# Designing a minibinder for a CdiA-CT RNase A domain

The site on this target, a CdiA-CT RNase A domain-containing protein from Bacillus, mixes oily and charged chemistry. Leucines and isoleucines from its helices and strands lie among glutamates and a lysine, so a binder has to cover nonpolar surface while accommodating charges that are costly to remove from water.

Target sequence: MKRHVGKTDEELSQRLKKDLKITGSSTFKDRATAEKVASEVLKDPKNIKKVEKWLSDPKSRPTLALRYKGNGDVLGRSIERGSNTAEDVTNAKIVLKKGKDGEYILTGYPIK

Starting design, a helical minibinder of 69 residues: SKKEVEAELRRLAARLKREYPKEYKKYKKEAAKAKSRKAKYVALLSYLFRYGFISTSEFLRYLNIILNN

Modelled complex:
């Protein structure tokens, strides 16, 4: 998650220039916001059911994306490929991964 | 192991009861409605995580062990 925390608009733009495979570049405004989102997404019963199914299914994909639906508060900023401007964003995704030594949060980033 | 995780969860449940008795009662109500032993443990894990007794990594690890053993 370091890649998605406390970045300036210029840093977001530079990431888009360096990584042509990504469709957008975004950042949480600070680490506290990122940590709150990660914690809250795992407290949502709907997301926990998704995690339960994912862990119980031997054929499930190695990653699981969970959506955090915000309340309208700004979580960070995002620049989409093809846009020249960063926008405030209020929702997020948190991606879990099955690892060799257990499951973990692979990444997280705010979204529109 | 599952046995070790279950023992740790009983210890943490006792802590939850001591430190957050109202929330422990809510957990017990939710667990009483649960249709399986696994669902009862999921309820406990959720409350332990919510009130800071276990980390995200511990939550995911314990959840995996309970569901798949």

All structures and binding outcomes described here are computed, and none is measured.

At the start, helix 3 of the binder faces the target's Ser39, Leu42, Lys43 and Glu52. Helix 4 spans the target's helical residues Ile48, Glu52 and Leu55 and its strand residues Leu96, Glu103 and Ile105. A script chooses the edits, and each candidate is built from and compared with the parent, the best design up to that point.

## The helical face and neighboring strands

The first candidate is V42K+S57N. Binder Val42, in helix 3, rests against target Glu52, while Ser57 in helix 4 has no lasting partner. Predicted affinity increases, and this candidate becomes the parent. Lys42 keeps the contact with Glu52 and adds a salt bridge, Asn57 meets target Tyr104, and binder Thr56 and Leu60 now reach target Leu42. Pairing opposite charges is a plausible source of the gain, but either edit could contribute.

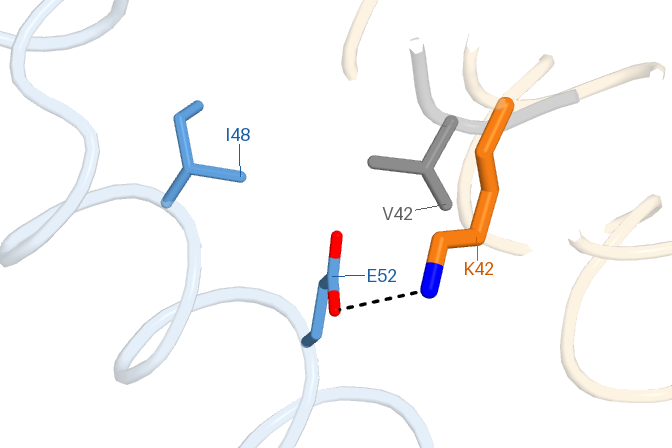
V42K beside target Ile48 and Glu52, with the old side chain in gray, the new one in orange and target residues in blue. Throughout, dashed lines are the polar contacts of just the one model drawn; only those that persist from model to model count as bonds in the text.

L60R+R61K changes adjacent residues of helix 4. Leu60 lies against target Leu42, Leu96, Glu103 and Tyr104, whereas Arg61 only grazes target Asp101 and Glu103. The candidate scores far below the parent. No reliable binding arrangement emerges. Placing arginine's charge among leucines is the likelier problem, though the milder R61K is not tested separately.

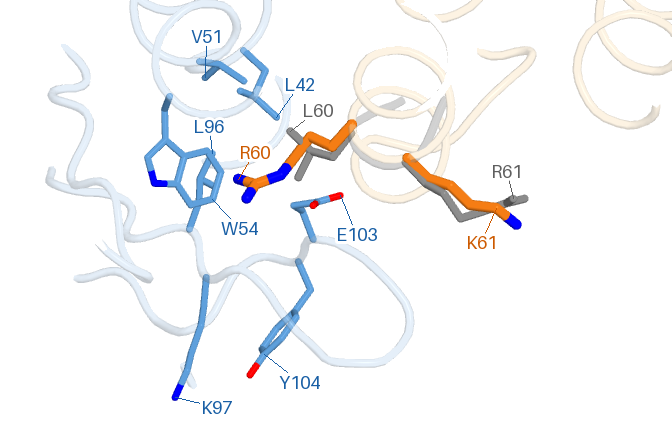
L60R+R61K overlaid on the parent's pose, near target residues including Leu42, Leu96, Glu103 and Tyr104.

T56I replaces a helix 4 threonine that touches target Leu42 and Ile105. The edit is predicted to stabilize the complex and is carried forward. Ile56 keeps those partners and adds target Ala38. Isoleucine branches as threonine does but is larger and lacks the hydroxyl, which probably suits this nonpolar patch. The gain comes even though binder Leu60 loses target Leu42 and Tyr104, and binder Lys42 retains only its salt bridge to target Glu52.

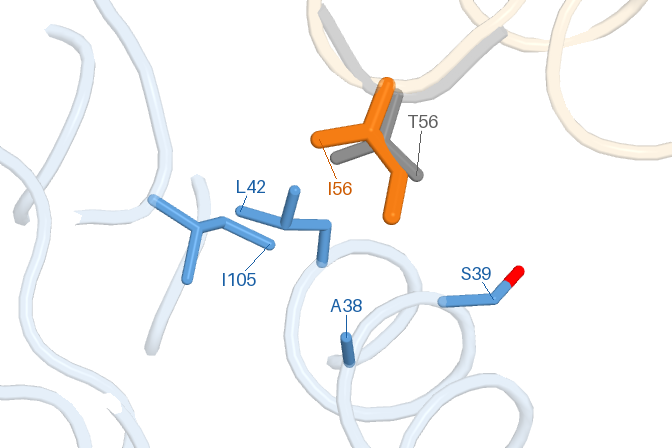
T56I with target Ala38, Ser39, Leu42 and Ile105.

## The scaffold and the rim

R18K+Y20K+K29R+L48V alters the binder's helix 1, a loop, helix 2 and helix 3, respectively. None of the old residues holds a contact with the target. Predicted binding is improved, and all four edits enter the parent. The new residues also stay clear of the target, so contacts do not explain the result. An effect on the binder's own fold is possible.

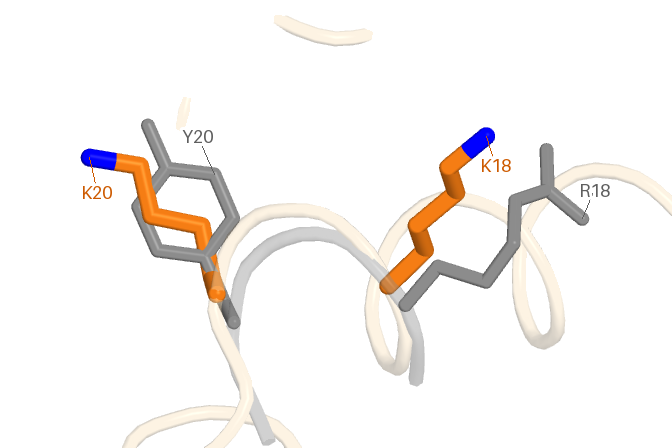
R18K and Y20K, with no target residue near enough to draw.

R50A shortens a helix 3 arginine that just brushes target Lys43. Predicted binding is essentially unchanged, and the parent keeps Arg50. Alanine makes a similarly faint contact, suggesting that the long, positive side chain offers little net benefit beside a lysine.

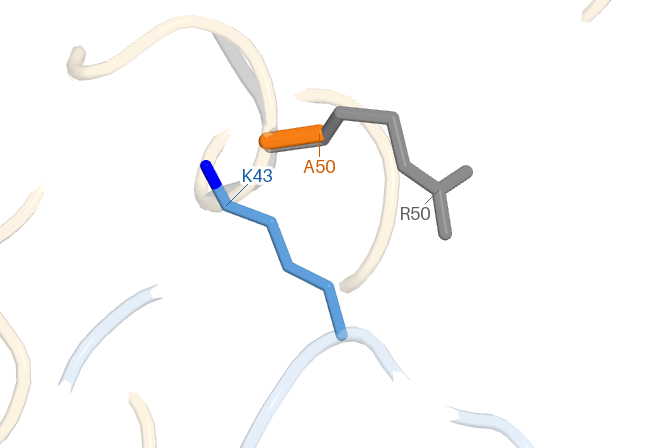
R50A next to target Lys43.

## Along helix 4 and its neighbors

In F49L+I56L+F59Y+L67I, every edit falls at the interface. In helix 3, Phe49 covers target Ser39, Leu42 and Lys43. In helix 4, Ile56 meets target Ala38, Leu42 and Ile105; Phe59 meets target Ile48; and Leu67 meets target Glu52 and Leu55. Predicted affinity decreases sharply, and the edits are dropped. Leu49 retains only Leu42, Leu56 loses Ala38, Tyr59 hardly reaches Ile48, and Ile67 exchanges Leu55 for target Ser56. These conservative edits apparently loosen the fit together, though none can be singled out.

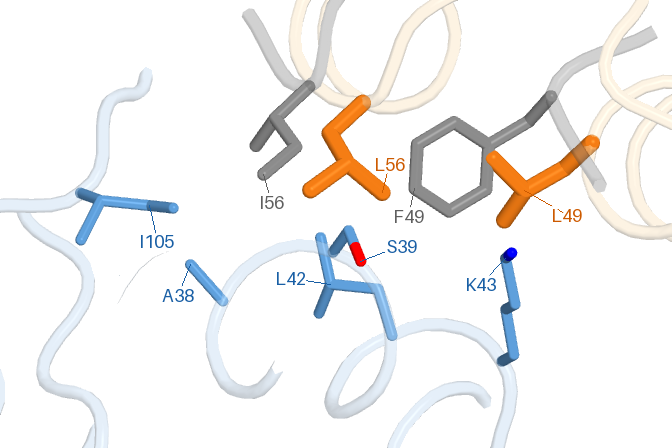
I56L and F49L among target Ala38, Ser39, Leu42, Lys43 and Ile105.

N68D acts near the end of helix 4, where Asn68 forms a hydrogen bond to the backbone of target Leu55. This edit is predicted to destabilize the complex greatly, and the binder can no longer be placed with confidence. Aspartate is about the size of asparagine, but its charged side chain cannot donate a hydrogen bond. If the partner is the backbone carbonyl, the edit would turn an attraction into a repulsion.

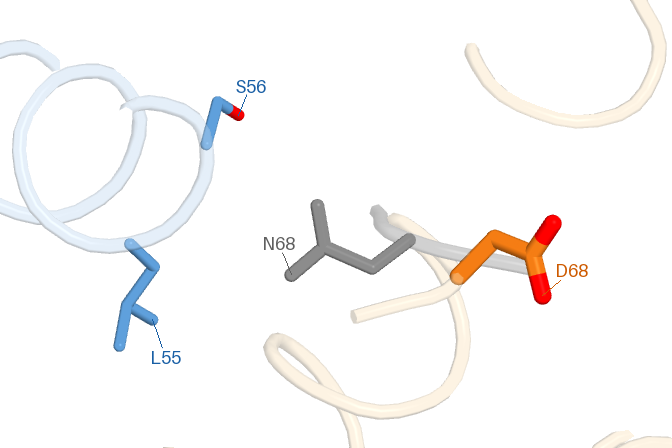
N68D near target Leu55 and Ser56.

L60M+L63P+N64G+L67F rewrites much of the binding face of helix 4. Leu60 touches target Leu96 and Glu103, while Leu63 and Leu67 both lie on target Glu52 and Leu55. Binder Asn64 contacts Leu55 and hydrogen-bonds to Glu103. The result scores far below the parent, with no dependable pose. Proline and glycine both tend to disrupt helices, so a distorted helix 4 is a reasonable guess, although the other edits may also matter.

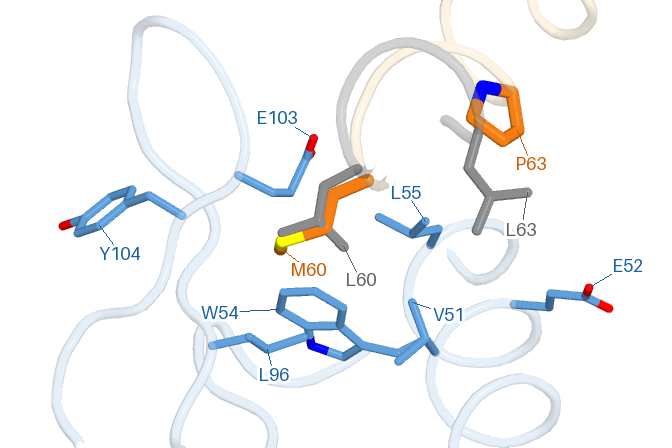
L60M and L63P superimposed on the parent's pose, with target residues including Glu52, Leu55, Leu96 and Glu103.

Y51E+N64E introduces two glutamates. Tyr51 in helix 3 has no regular target contact, and Asn64 sits against target Leu55 and Glu103, hydrogen-bonded to the latter. The candidate scores above the parent and replaces it. Glu51 remains out of contact, while Glu64 keeps Leu55 but loses the hydrogen bond and brings its negative charge near Glu103. These contacts do not account for the gain. Glutamate favors helices more than asparagine does, which might help, but Y51E could equally be responsible.

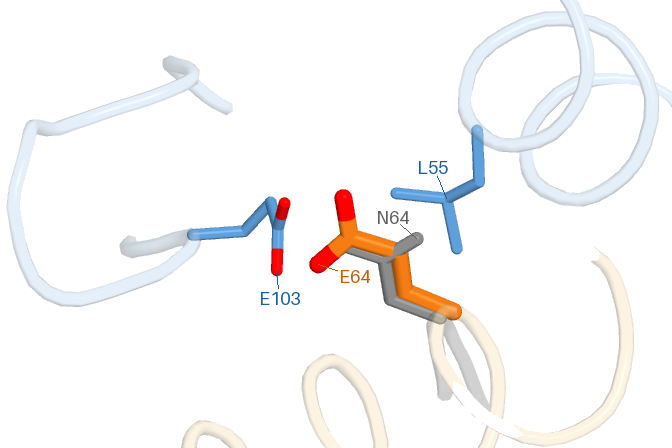
N64E beside target Leu55 and Glu103.

## Around target Ile48 and Glu103

R10E+S46P edits Arg10 in helix 1 and Ser46 in helix 3, neither of which consistently touches the target. Predicted binding is greatly reduced. Glu10 finds no target partner, but Pro46 now meets target Ile48, and binder Phe59 loses its contact there. Proline lacks the backbone hydrogen used in helical bonding and may distort helix 3, though this pair does not separate the two edits.

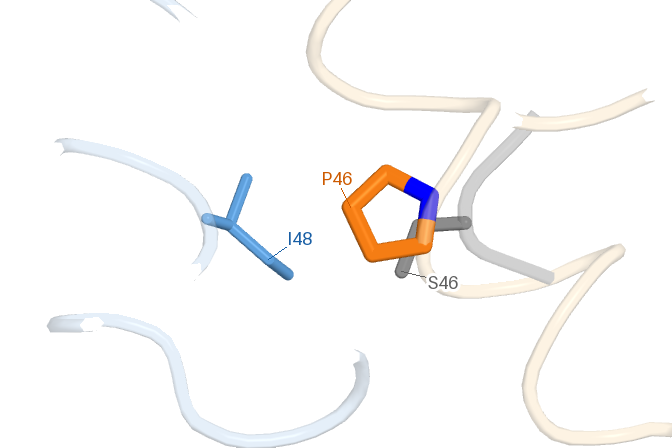
S46P with target Ile48.

N57S+E64Q restores serine at binder position 57, where asparagine now only skims target Glu103 and Tyr104. It also neutralizes binder Glu64, which rests on target Leu55 close to Glu103. Predicted affinity decreases, so the parent stands. Ser57 has no persistent contact, and Gln64 touches both Leu55 and Glu103. Relieving the apparent repulsion is not enough to benefit this pair, and the loss could stem from either edit.

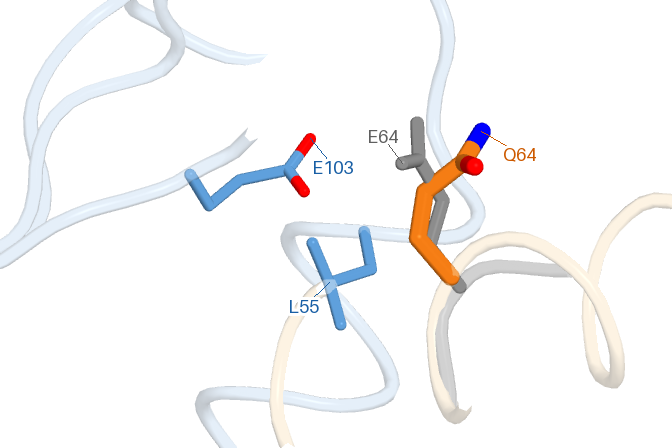
E64Q alongside target Leu55 and Glu103.

F59L+E64T shrinks two helix 4 side chains: Phe59, which contacts target Ile48, and Glu64, which contacts target Leu55. Together the edits are predicted to destabilize the complex severely. The pose is too uncertain for new contacts to be read. Leucine may fill less of the space that the ring occupies, and threonine is a poor helix former, but their effects cannot be told apart.

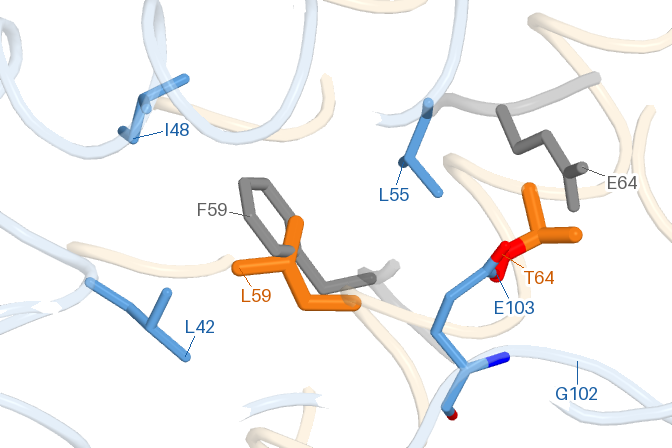
F59L+E64T with target Leu42, Ile48, Leu55, Gly102 and Glu103.

## The shared face of helices 3 and 4

R50A comes up again, now in a parent whose Arg50 packs against target Lys43. The candidate scores about level with the parent and is not adopted. Ala50 makes only a glancing contact with Lys43, so even the closer packing of arginine seems to contribute little overall.

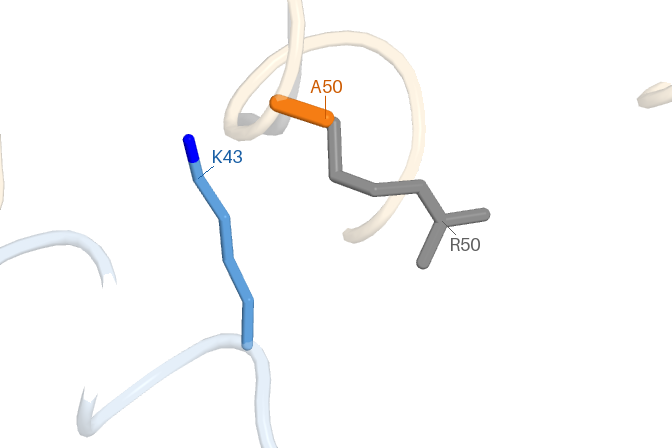
R50A and the nearby target Lys43.

F49G+L60V removes the ring of binder Phe49, which lies over target Leu42 and Lys43, and shortens binder Leu60, which meets target Leu96 and Glu103. A large decrease in predicted affinity follows, and the binder shifts. Gly49 scarcely reaches Leu42, while Val60 contacts target Leu55, Leu96 and Tyr104. Binder Ile56 leaves target Ala38 and Ile105 for Leu96, and binder Arg50 and Phe59 pick up target Ile48 and Val51, respectively. The new contacts do not compensate, suggesting that bulk at one or both edited positions helps seat the binder.

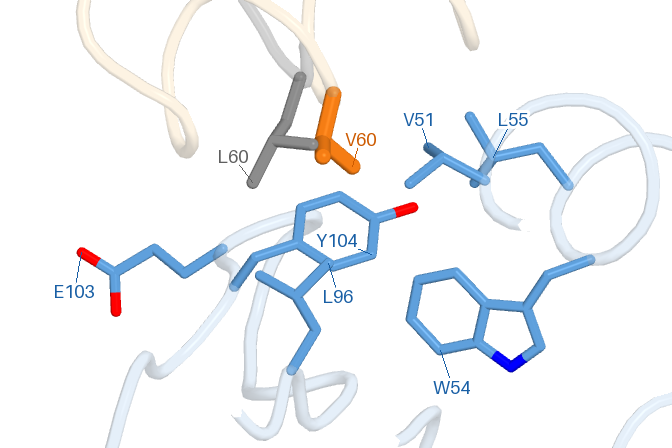
L60V amid target residues including Leu55, Leu96, Glu103 and Tyr104.

S46P is next tried alone, replacing the helix 3 serine that has no stable target partner. It scores far below the parent. This time Pro46 has no stable partner either, so contacts offer no explanation. The proline is sufficient for a large loss without R10E, probably because it disturbs the helix carrying binder Lys42 and Phe49.

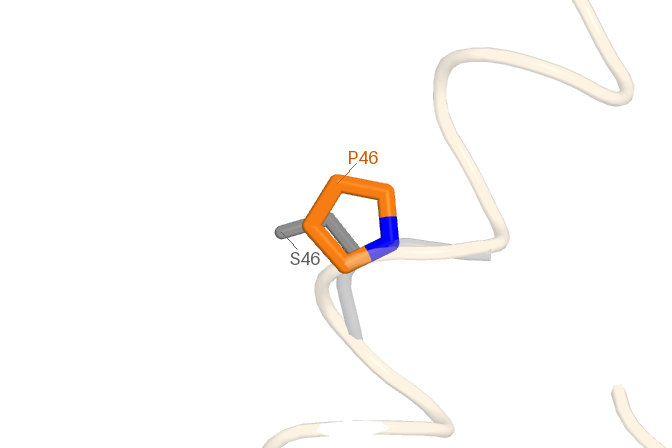
S46P, with no target residue within drawing distance.

F59Y adds a hydroxyl to the helix 4 ring that rests on target Ile48. Predicted binding is about the same, and Phe59 stays. Tyr59 touches target Leu42 and Ile48 only lightly. Either aromatic ring appears acceptable, which makes F59Y alone an unlikely explanation for the loss with F49L+I56L+F59Y+L67I.

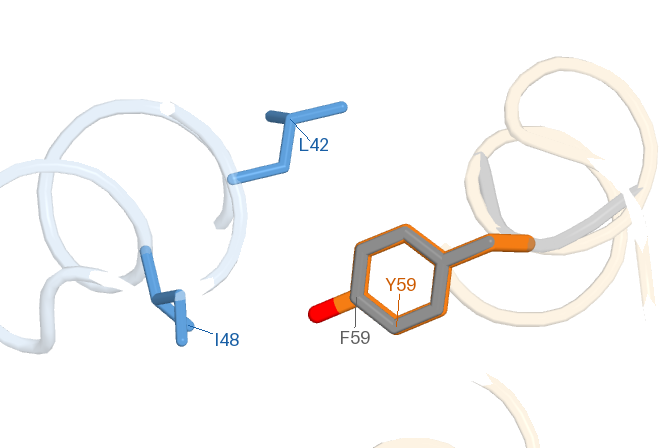
F59Y near target Leu42 and Ile48.

K42N+I56L replaces binder Lys42, which forms the salt bridge with target Glu52, and binder Ile56, which sits against target Ala38, Leu42 and Ile105. Predicted binding is strongly reduced, and no trustworthy pose is found. Asparagine cannot supply the positive charge, and leucine branches at a different carbon from isoleucine. Either change could undermine the fit.

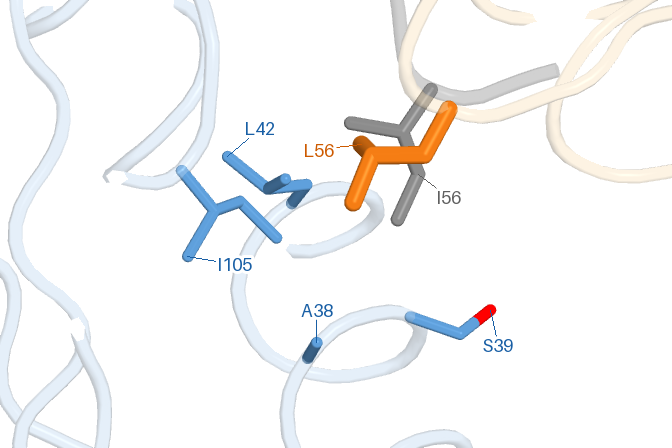
I56L with target Ala38, Ser39, Leu42 and Ile105.

K42R+E64D preserves both charges while changing side-chain shape. In the parent, Lys42 pairs with target Glu52, and Glu64 lies on target Leu55 near Glu103. The candidate scores far below the parent. Arg42 still forms the salt bridge and also packs against Glu52, while Asp64 touches both Leu55 and the like-charged Glu103. Aspartate may hold its charge in a worse place or weaken the helix, but a cost from arginine is not excluded.

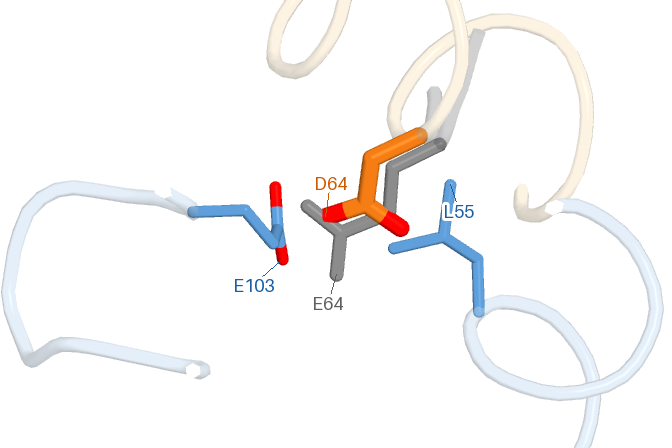
E64D next to target Leu55 and Glu103.

## The interface as a whole

The best design is the parent produced by Y51E+N64E. It carries R18K+Y20K+K29R+V42K+L48V+Y51E+T56I+S57N+N64E, scores far above the starting design and has a confidently predicted interface.

Final sequence: SKKEVEAELRRLAARLKKEKPKEYKKYKREAAKAKSRKAKYKALLSYVFREGFISINEFLRYLEIILNN

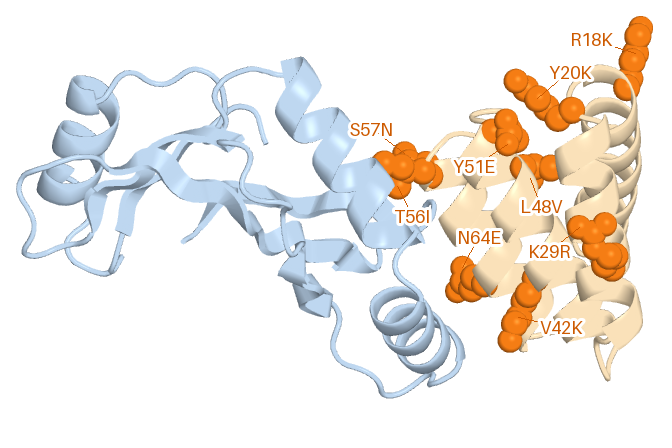
The final complex, with the target in pale blue, the binder in pale orange and side chains that differ from the start as orange spheres.

The predictions favor a broad nonpolar face on helices 3 and 4. Binder Phe49 covers target Leu42 and Lys43, binder Leu60 meets target Leu96 and Glu103, and binder Leu63 and Leu67 lie over target Glu52 and Leu55. Support for these bulky residues comes only from combined edits. Single edits show that binder position 56 prefers isoleucine to threonine against target Ala38, Leu42 and Ile105, and that position 59 accepts phenylalanine or tyrosine beside target Ile48.

Around this face, the predictions favor binder Asn68 for its hydrogen bond to the backbone of target Leu55. Binder Lys42 opposite target Glu52 and binder Glu64 on target Leu55 also belong to the best combination, as does Asn57, although none is tested alone. Binder position 50 tolerates arginine or alanine.

The clearest things to avoid, according to the predictions, are proline at binder position 46 and aspartate at 68. Combinations that shrink Phe49, put a charged or smaller residue at 60, move to leucine at 56, or introduce proline and glycine into helix 4 also fare poorly.